# Mutating a nanobody against Butyrivibrio CheW

The starting design was a 126-residue nanobody directed at the chemotaxis protein CheW from Butyrivibrio.

Target sequence: MDKFEIATTDMNSDSSKAVTNKKRDTKYVIFDVNNGKYGIDVNHVNTVINMPTITKIPKTPAHYKGIISLRGEVIPIISLRKKISLEEDVVTADSRVIITEMDDDRKVGLIVDSVKEVVAIPDDDIMEPSQFLKGQRTLIYGVAKKGDNIISFFDVELLA

Starting nanobody: QVQLVESGGGLVQAGGSLRLSCAASGRTSRAFFMGWFRQAPGKEREIVGAIKWSTGRTYYADSVRGRVTISRDYAQNTVYLQMNSLKPEDTAVYYCAAMLASSWKVYRELDRYSYWGQGTQVTVSS

Predicted complex (target, then binder):
Amino acid sequence: MDKFEIATTDMNSDSSKAVTNKKRDTKYVIFDVNNGKYGIDVNHVNTVINMPTITKIPKTPAHYKGIISLRGEVIPIISLRKKISLEEDVVTADSRVIITEMDDDRKVGLIVDSVKEVVAIPDDDIMEPSQFLKGQRTLIYGVAKKGDNIISFFDVELLA
Amino acid sequence: QVQLVESGGGLVQAGGSLRLSCAASGRTSRAFFMGWFRQAPGKEREIVGAIKWSTGRTYYADSVRGRVTISRDYAQNTVYLQMNSLKPEDTAVYYCAAMLASSWKVYRELDRYSYWGQGTQVTVSS
């Protein structure tokens, strides 16, 4: 605690001091899946599209819905509903696919029930999920309260 | 809140090697992007490299490519920076930092890192 504040203050570098004095916000695309609200770091979001025609691929896990072609790229499509619950997608006029971008430049599309907004959330406002990692990976790395809503945050690298 | 403490700095001859450690404590997250930065006298703080905690994927600045390796130890919540073939221009205060962003595209951006260590001095003599 005091090491972060004391160290950055004691460095007395103008650029260092300016960096350490800034509040760090991350922007998230906020979307709905079932009755929950979720967020993905905008730096992992390429674009948001309307529901496309998806070409099914046999012998894949239930959450892999198939592939699409987007501007000459073949992109796999994943159902977040199937990934976090067992219910099938109910495609409506609000349904969207969030085209995400992995660290190795692979693109993966995520079916969501709706896309709401982009919000900035201070990193310090992101809390640990109530379920602690006990050597297991989790899809949700944090939660935040915004108004009356609880938003759960996905690490897209863990979804695919 | 997470706390980061660097160690392992010191004086080393040109051509030598040094390993820095960054111990993390408090409310750590597997979604952290852990960065190593350095600041030479009179220069701006700059990225050296980073590691995504959950995947172990590493990223390096061009100025140090091939001479440094970043690794992690889950049991000790510690990230390491192994530096080899050190040059006098590597002389700087080295900082460990962390952010909750999940994208490598911003790993160079100082203003994205919310948590910082106090720094450890590395001095490379000719």

CDR3 made most of the contacts, around target Arg24, Asp41, His44, Asp103 and Asp123. CDR2 reached target Asp155 and Glu157, while CDR1 lay against target Glu128 and Tyr141. Numbering is sequential along each chain, and residues are the nanobody's unless marked as the target's.

All structures and binding outcomes here were computed, not measured. Each mutant was compared with the working design, the best one up to that point.

## Arg27Lys and Arg30Gly

In CDR1, Arg27 packed against target Glu128, and Arg30 sat near the like-charged target Arg137. The pair was predicted to weaken binding. The nanobody shifted, and Gly30 formed a backbone hydrogen bond with target Tyr141, but Lys27 found no stable partner. Keeping the positive charge had not preserved that contact.

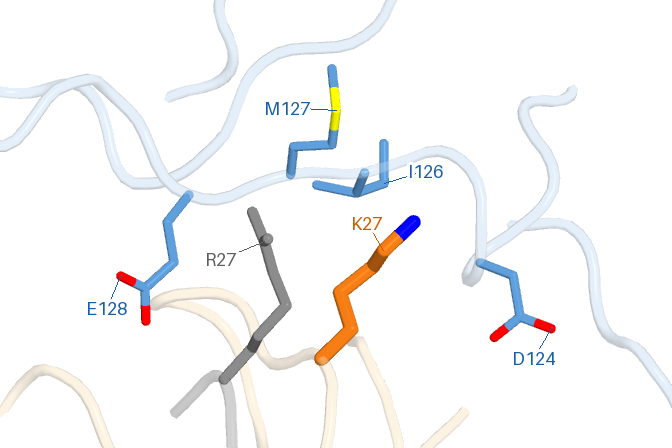
Arg27Lys near target Glu128, with the old side chain gray, the new one orange and target residues blue. Dashes in these pictures mark polar contacts in a single prediction; the text follows the consensus of the predictions, so the two can differ.

## Ala31Asn and Trp104Leu

Ala31 touched target Tyr141, while CDR3's Trp104 packed on target Asp103 and hydrogen-bonded to it. Predicted binding was reduced. Both packing contacts survived and Lys105 gained a salt bridge to target Asp105, although the bond to the backbone of target Asp103 disappeared. Neither mutation could be blamed individually.

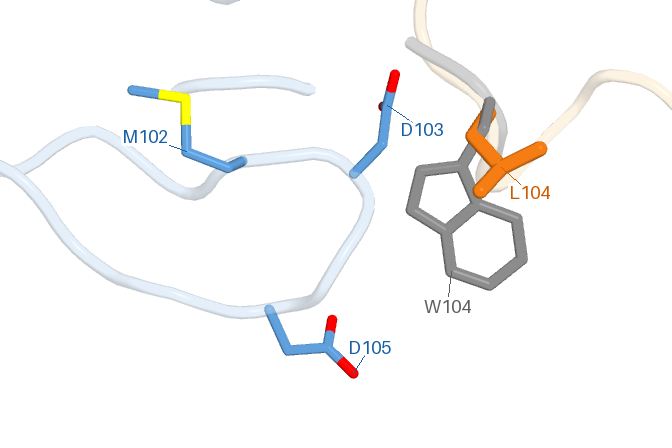
Trp104Leu beside target Met102, Asp103 and Asp105.

## Arg27Leu and Ser103Tyr

Arg27 rested on target Glu128, and CDR3's Ser103 on target Asn43 and His44. These mutations were computed to be unfavorable. No reliable pose emerged; leucine may have suited the acidic neighbor poorly, or tyrosine may have been too bulky.

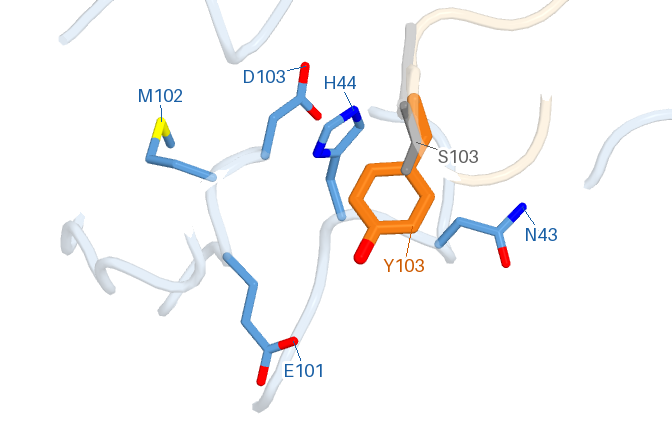
Ser103Tyr near target Asn43, His44 and Asp103.

## Ala31Ser, Leu110Pro and Ser114Asn

Ala31 met target Tyr141. In CDR3, Leu110 grazed target Arg24, while Ser114 contacted target Arg24 and Asp123. The combination was predicted to impair binding. Ser31 still touched target Tyr141 and Asn114 still bonded to target Asp123, but the pose moved and Trp104 lost a hydrogen bond. Proline may have constrained the loop awkwardly.

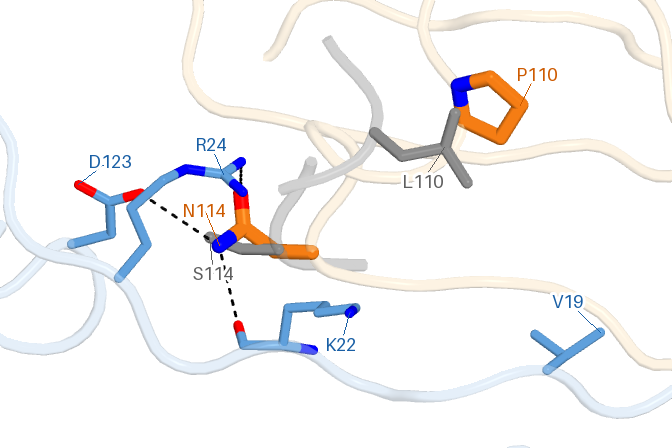
Ser114Asn and Leu110Pro near target Arg24 and Asp123.

## Arg57Asn and Lys105Gln

CDR2's Arg57 lay against target Asp104, and CDR3's Lys105 formed a salt bridge with target Glu101. Predicted binding fell sharply. The complex could not be placed with confidence, plausibly because both positive charges had been removed opposite an acidic patch.

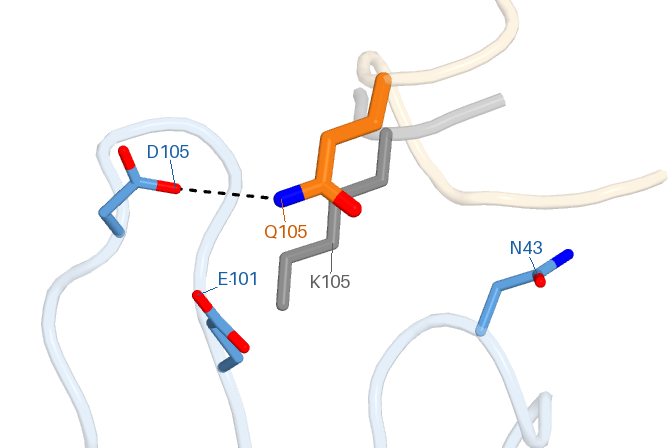
Lys105Gln near target Glu101 and Asp105.

## Arg30Ser, Phe32Gln and Ala101Glu

Arg30 lay near target Arg137, CDR1's Phe32 had no lasting contact, and CDR3's Ala101 brushed target Asp41. Predicted binding was improved, and this mutant became the working design.

In a shifted pose, Ser30 packed on target Ile126 and Gln32 on target Tyr141. Glu101 formed a salt bridge with target Arg24 and a hydrogen bond to target Asn43, while the CDR1 backbone bonded to target Glu128. Trading a repulsion for a charge pair probably helped, though the mutations were not tested separately.

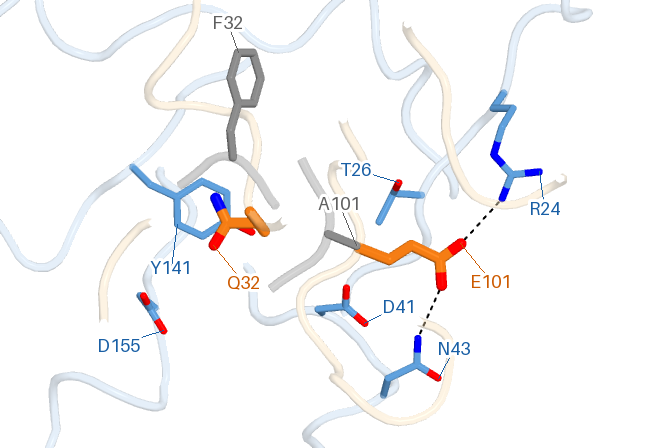
Ala101Glu and Phe32Gln with target Arg24, Asn43 and Tyr141.

## Ser102Asn, Trp104Arg and Arg112Trp

Within CDR3, Ser102 hydrogen-bonded to target Asp41 and His44, Trp104 to target Asp103, and Arg112 through its backbone to target Arg24. Replacing them was computed to be strongly unfavorable. No dependable pose was found. Enlarging the closely bonded serine was one possible cause.

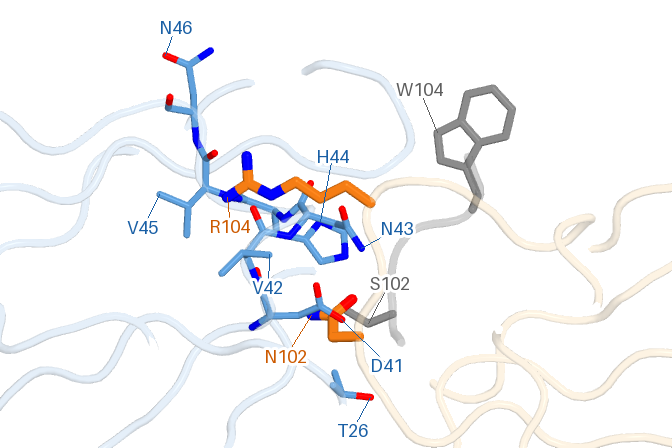
Ser102Asn and Trp104Arg overlaid on the working design's pose, near target Asp41 and His44.

## Arg57Phe and Tyr113Val

Arg57 now made salt bridges with target Asp103 and Glu157, whereas CDR3's Tyr113 only skimmed target Arg24. The pair was predicted to weaken binding greatly. Val113 remained peripheral, Phe57 held no contact, and the pose shifted. A neutral ring cannot pair with carboxylates, which probably contributed.

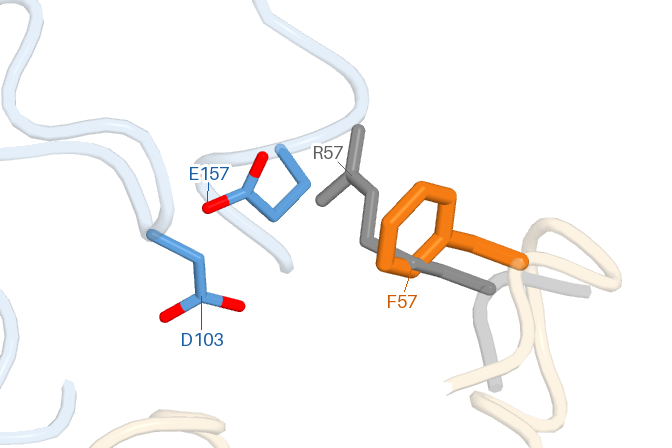
Arg57Phe with target Asp103 and Glu157.

## Ala31Val and Leu110Glu

Neither Ala31 nor Leu110 touched the target consistently in the working design. The mutations were predicted to strengthen binding, and both were kept. Val31 stayed out of contact, Glu110 bonded through its backbone to target Lys22, and framework Tyr95 reached target Val19, although Arg27 and Arg57 lost some contacts. Glutamate may have suited this basic stretch of the target, but it formed no salt bridge.

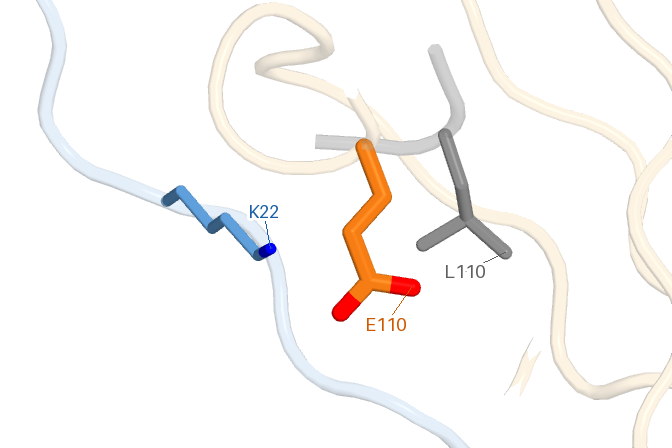
Leu110Glu beside target Lys22.

## Ser29Thr, Ser30Arg and Trp104Leu

CDR1's Ser29 touched target Glu128 and bonded to the backbone of target Tyr141. Ser30 met target Ile126, and Trp104 target Asp103. Predicted binding was greatly reduced. Thr29 kept serine's contacts, Leu104 stayed on target Asp103, and Arg30 added hydrogen bonds to the target backbone. However, Leu100 lost its packing on target Ile126 and Ser114 on target Asp123, suggesting that the long arginine intruded on them.

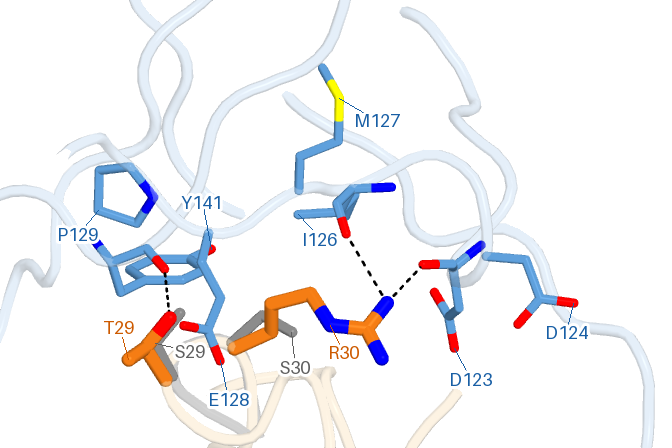
Ser29Thr and Ser30Arg near target Asp123, Ile126 and Tyr141.

## Ser29Tyr and Thr55Tyr

Ser29 sat against target Glu128 and Tyr141, and CDR2's Thr55 against target Glu157. The tyrosines were predicted to impair binding severely. Both added contacts, Tyr29 with target Pro129 and Ile140 and Tyr55 with target Asp103. Yet Thr28 lost its backbone bond to target Glu128, so the extra bulk may have unseated CDR1.

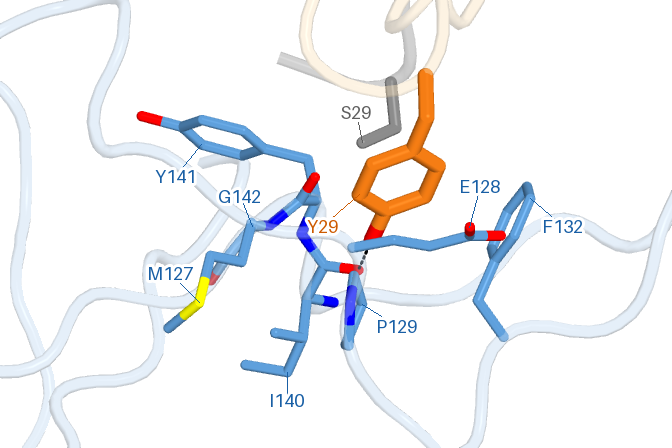
Ser29Tyr among target Glu128, Pro129, Ile140 and Tyr141.

## Asp111Gln and Ser114Gln

CDR3's Asp111 formed a salt bridge with target Lys22, while Ser114 hydrogen-bonded to target Lys22 and Asp123. Predicted binding dropped steeply. The pose shifted, neutral Gln111 lost the bridge, and Gln114 moved to target Lys23 and Arg24. This segment appeared to depend on its charge, its short side chains, or both.

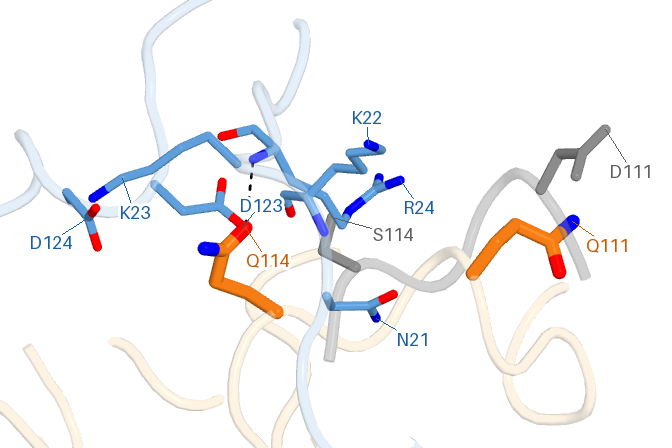
Ser114Gln and Asp111Gln near target Lys22, Arg24 and Asp123.

## Ser54Thr, Tyr59Asn and Tyr113Phe

In CDR2, Ser54 hydrogen-bonded to target Asp155 and Tyr59 lightly touched target Asp103. Tyr113 grazed target Lys22 and Arg24. The set was computed to be highly unfavorable. No trustworthy pose remained, and the few earlier contacts did not explain so large an effect.

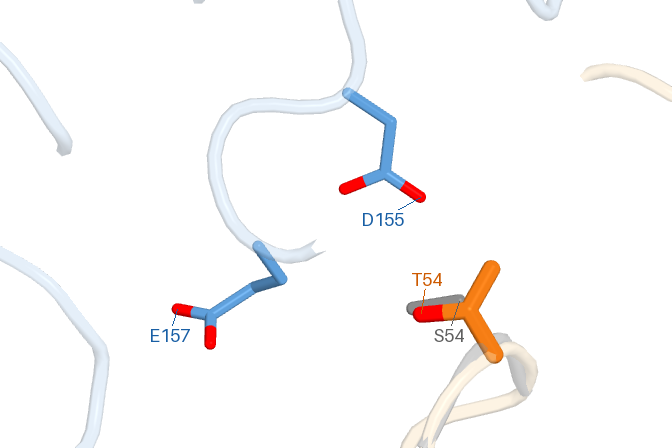
Ser54Thr superimposed on the working design's pose, near target Asp155 and Glu157.

## Gln32Trp and Glu101Asp

Gln32 packed on target Tyr141, and Glu101 engaged target Arg24, Thr26 and Asn43. A large loss of binding was predicted. The pose became uncertain. Aspartate may have been too short to reach the same partners, or tryptophan too large for its site.

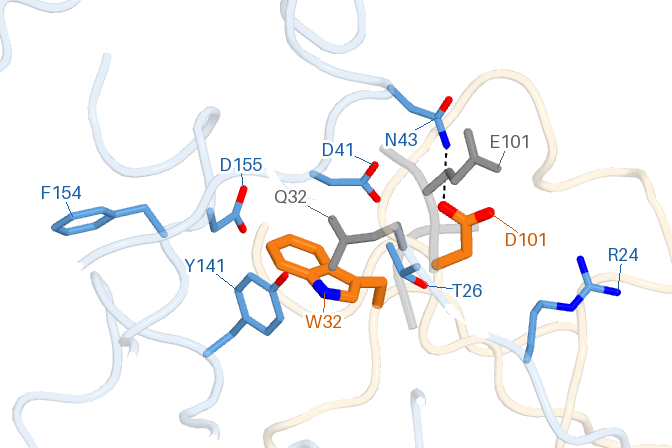
Glu101Asp and Gln32Trp near target Arg24, Asn43 and Tyr141.

## Phe33Ile and Trp104Leu

CDR1's Phe33 had no stable target contact, while Trp104 packed on and bonded to target Asp103. This pair was predicted to improve binding and was carried forward.

Ile33 stayed off the target, and Leu104 packed on target Asp103 with a hydrogen bond from its own backbone. Hydrogen bonds appeared from Ser103 to target Asp103 and from Arg27 to target Ile126, and Arg57 gained a salt bridge to target Asp104. Because Trp104Leu had also occurred in two mutants with reduced predicted binding, the gain may have depended on Ile33 indirectly reshaping the loops.

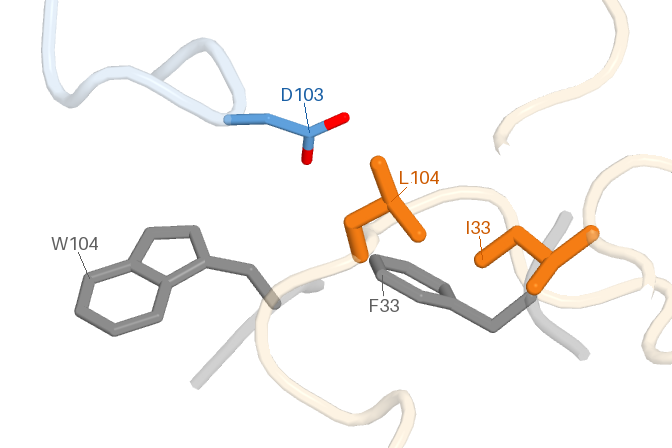
Trp104Leu and Phe33Ile, with target Asp103.

## Ser29Phe, Lys52Phe and Ser103Asn

Ser29 contacted target Glu128, Phe132 and Tyr141, CDR2's Lys52 paired with target Asp155, and Ser103 touched target Asn43, His44 and Asp103. Predicted binding was much reduced. No credible pose resulted, perhaps because a salt bridge was removed while two snug serines were enlarged.

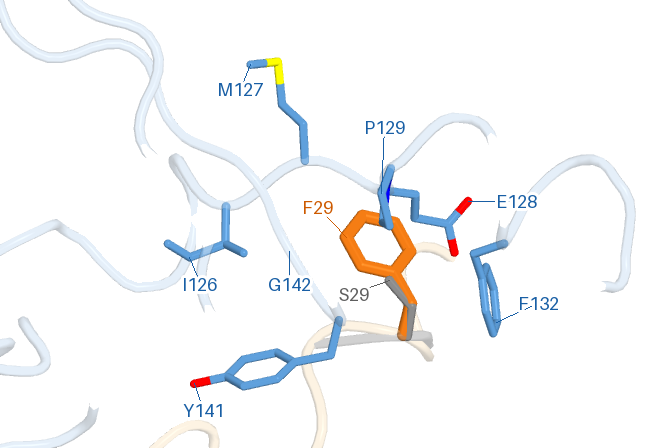
Ser29Phe overlaid on the working design's pose, near target Glu128, Phe132 and Tyr141.

## The final design and what the target favors

The best design carried Arg30Ser, Ala31Val, Phe32Gln, Phe33Ile, Ala101Glu, Trp104Leu and Leu110Glu. Its interface was modelled with confidence, and its predicted binding was greatly improved over the start.

Final nanobody: QVQLVESGGGLVQAGGSLRLSCAASGRTSSVQIMGWFRQAPGKEREIVGAIKWSTGRTYYADSVRGRVTISRDYAQNTVYLQMNSLKPEDTAVYYCAAMLESSLKVYREEDRYSYWGQGTQVTVSS

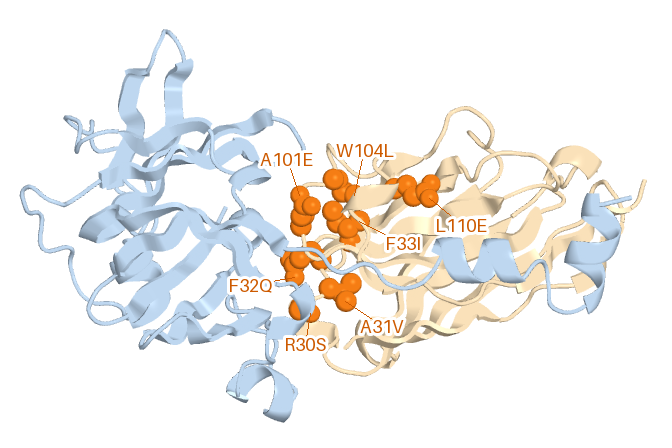
The final complex, with the target pale blue, the nanobody pale orange and side chains that differ from the start as orange spheres.

Since mutations always came in groups, preferences at single positions remained inferences. The predictions favored charges matched to each patch. Lys52, Arg57 and Lys105 faced the acidic target residues Asp155, Asp104, Glu101 and Asp105, whereas Glu101 and Asp111 paired with target Arg24 and Lys22.

They also favored serine where the loops lay close: positions 29 and 30 by target Tyr141 and Ile126, 102 and 103 by target His44, and 114 by target Asp123. Arg27 supplied hydrogen bonds to the target backbone, while Leu100 and Gln32 packed on target Ile126 and Tyr141.

The changes to avoid, by these predictions, were neutralizing the paired charges, shortening Glu101 and enlarging those serines, even when a larger side chain added contacts.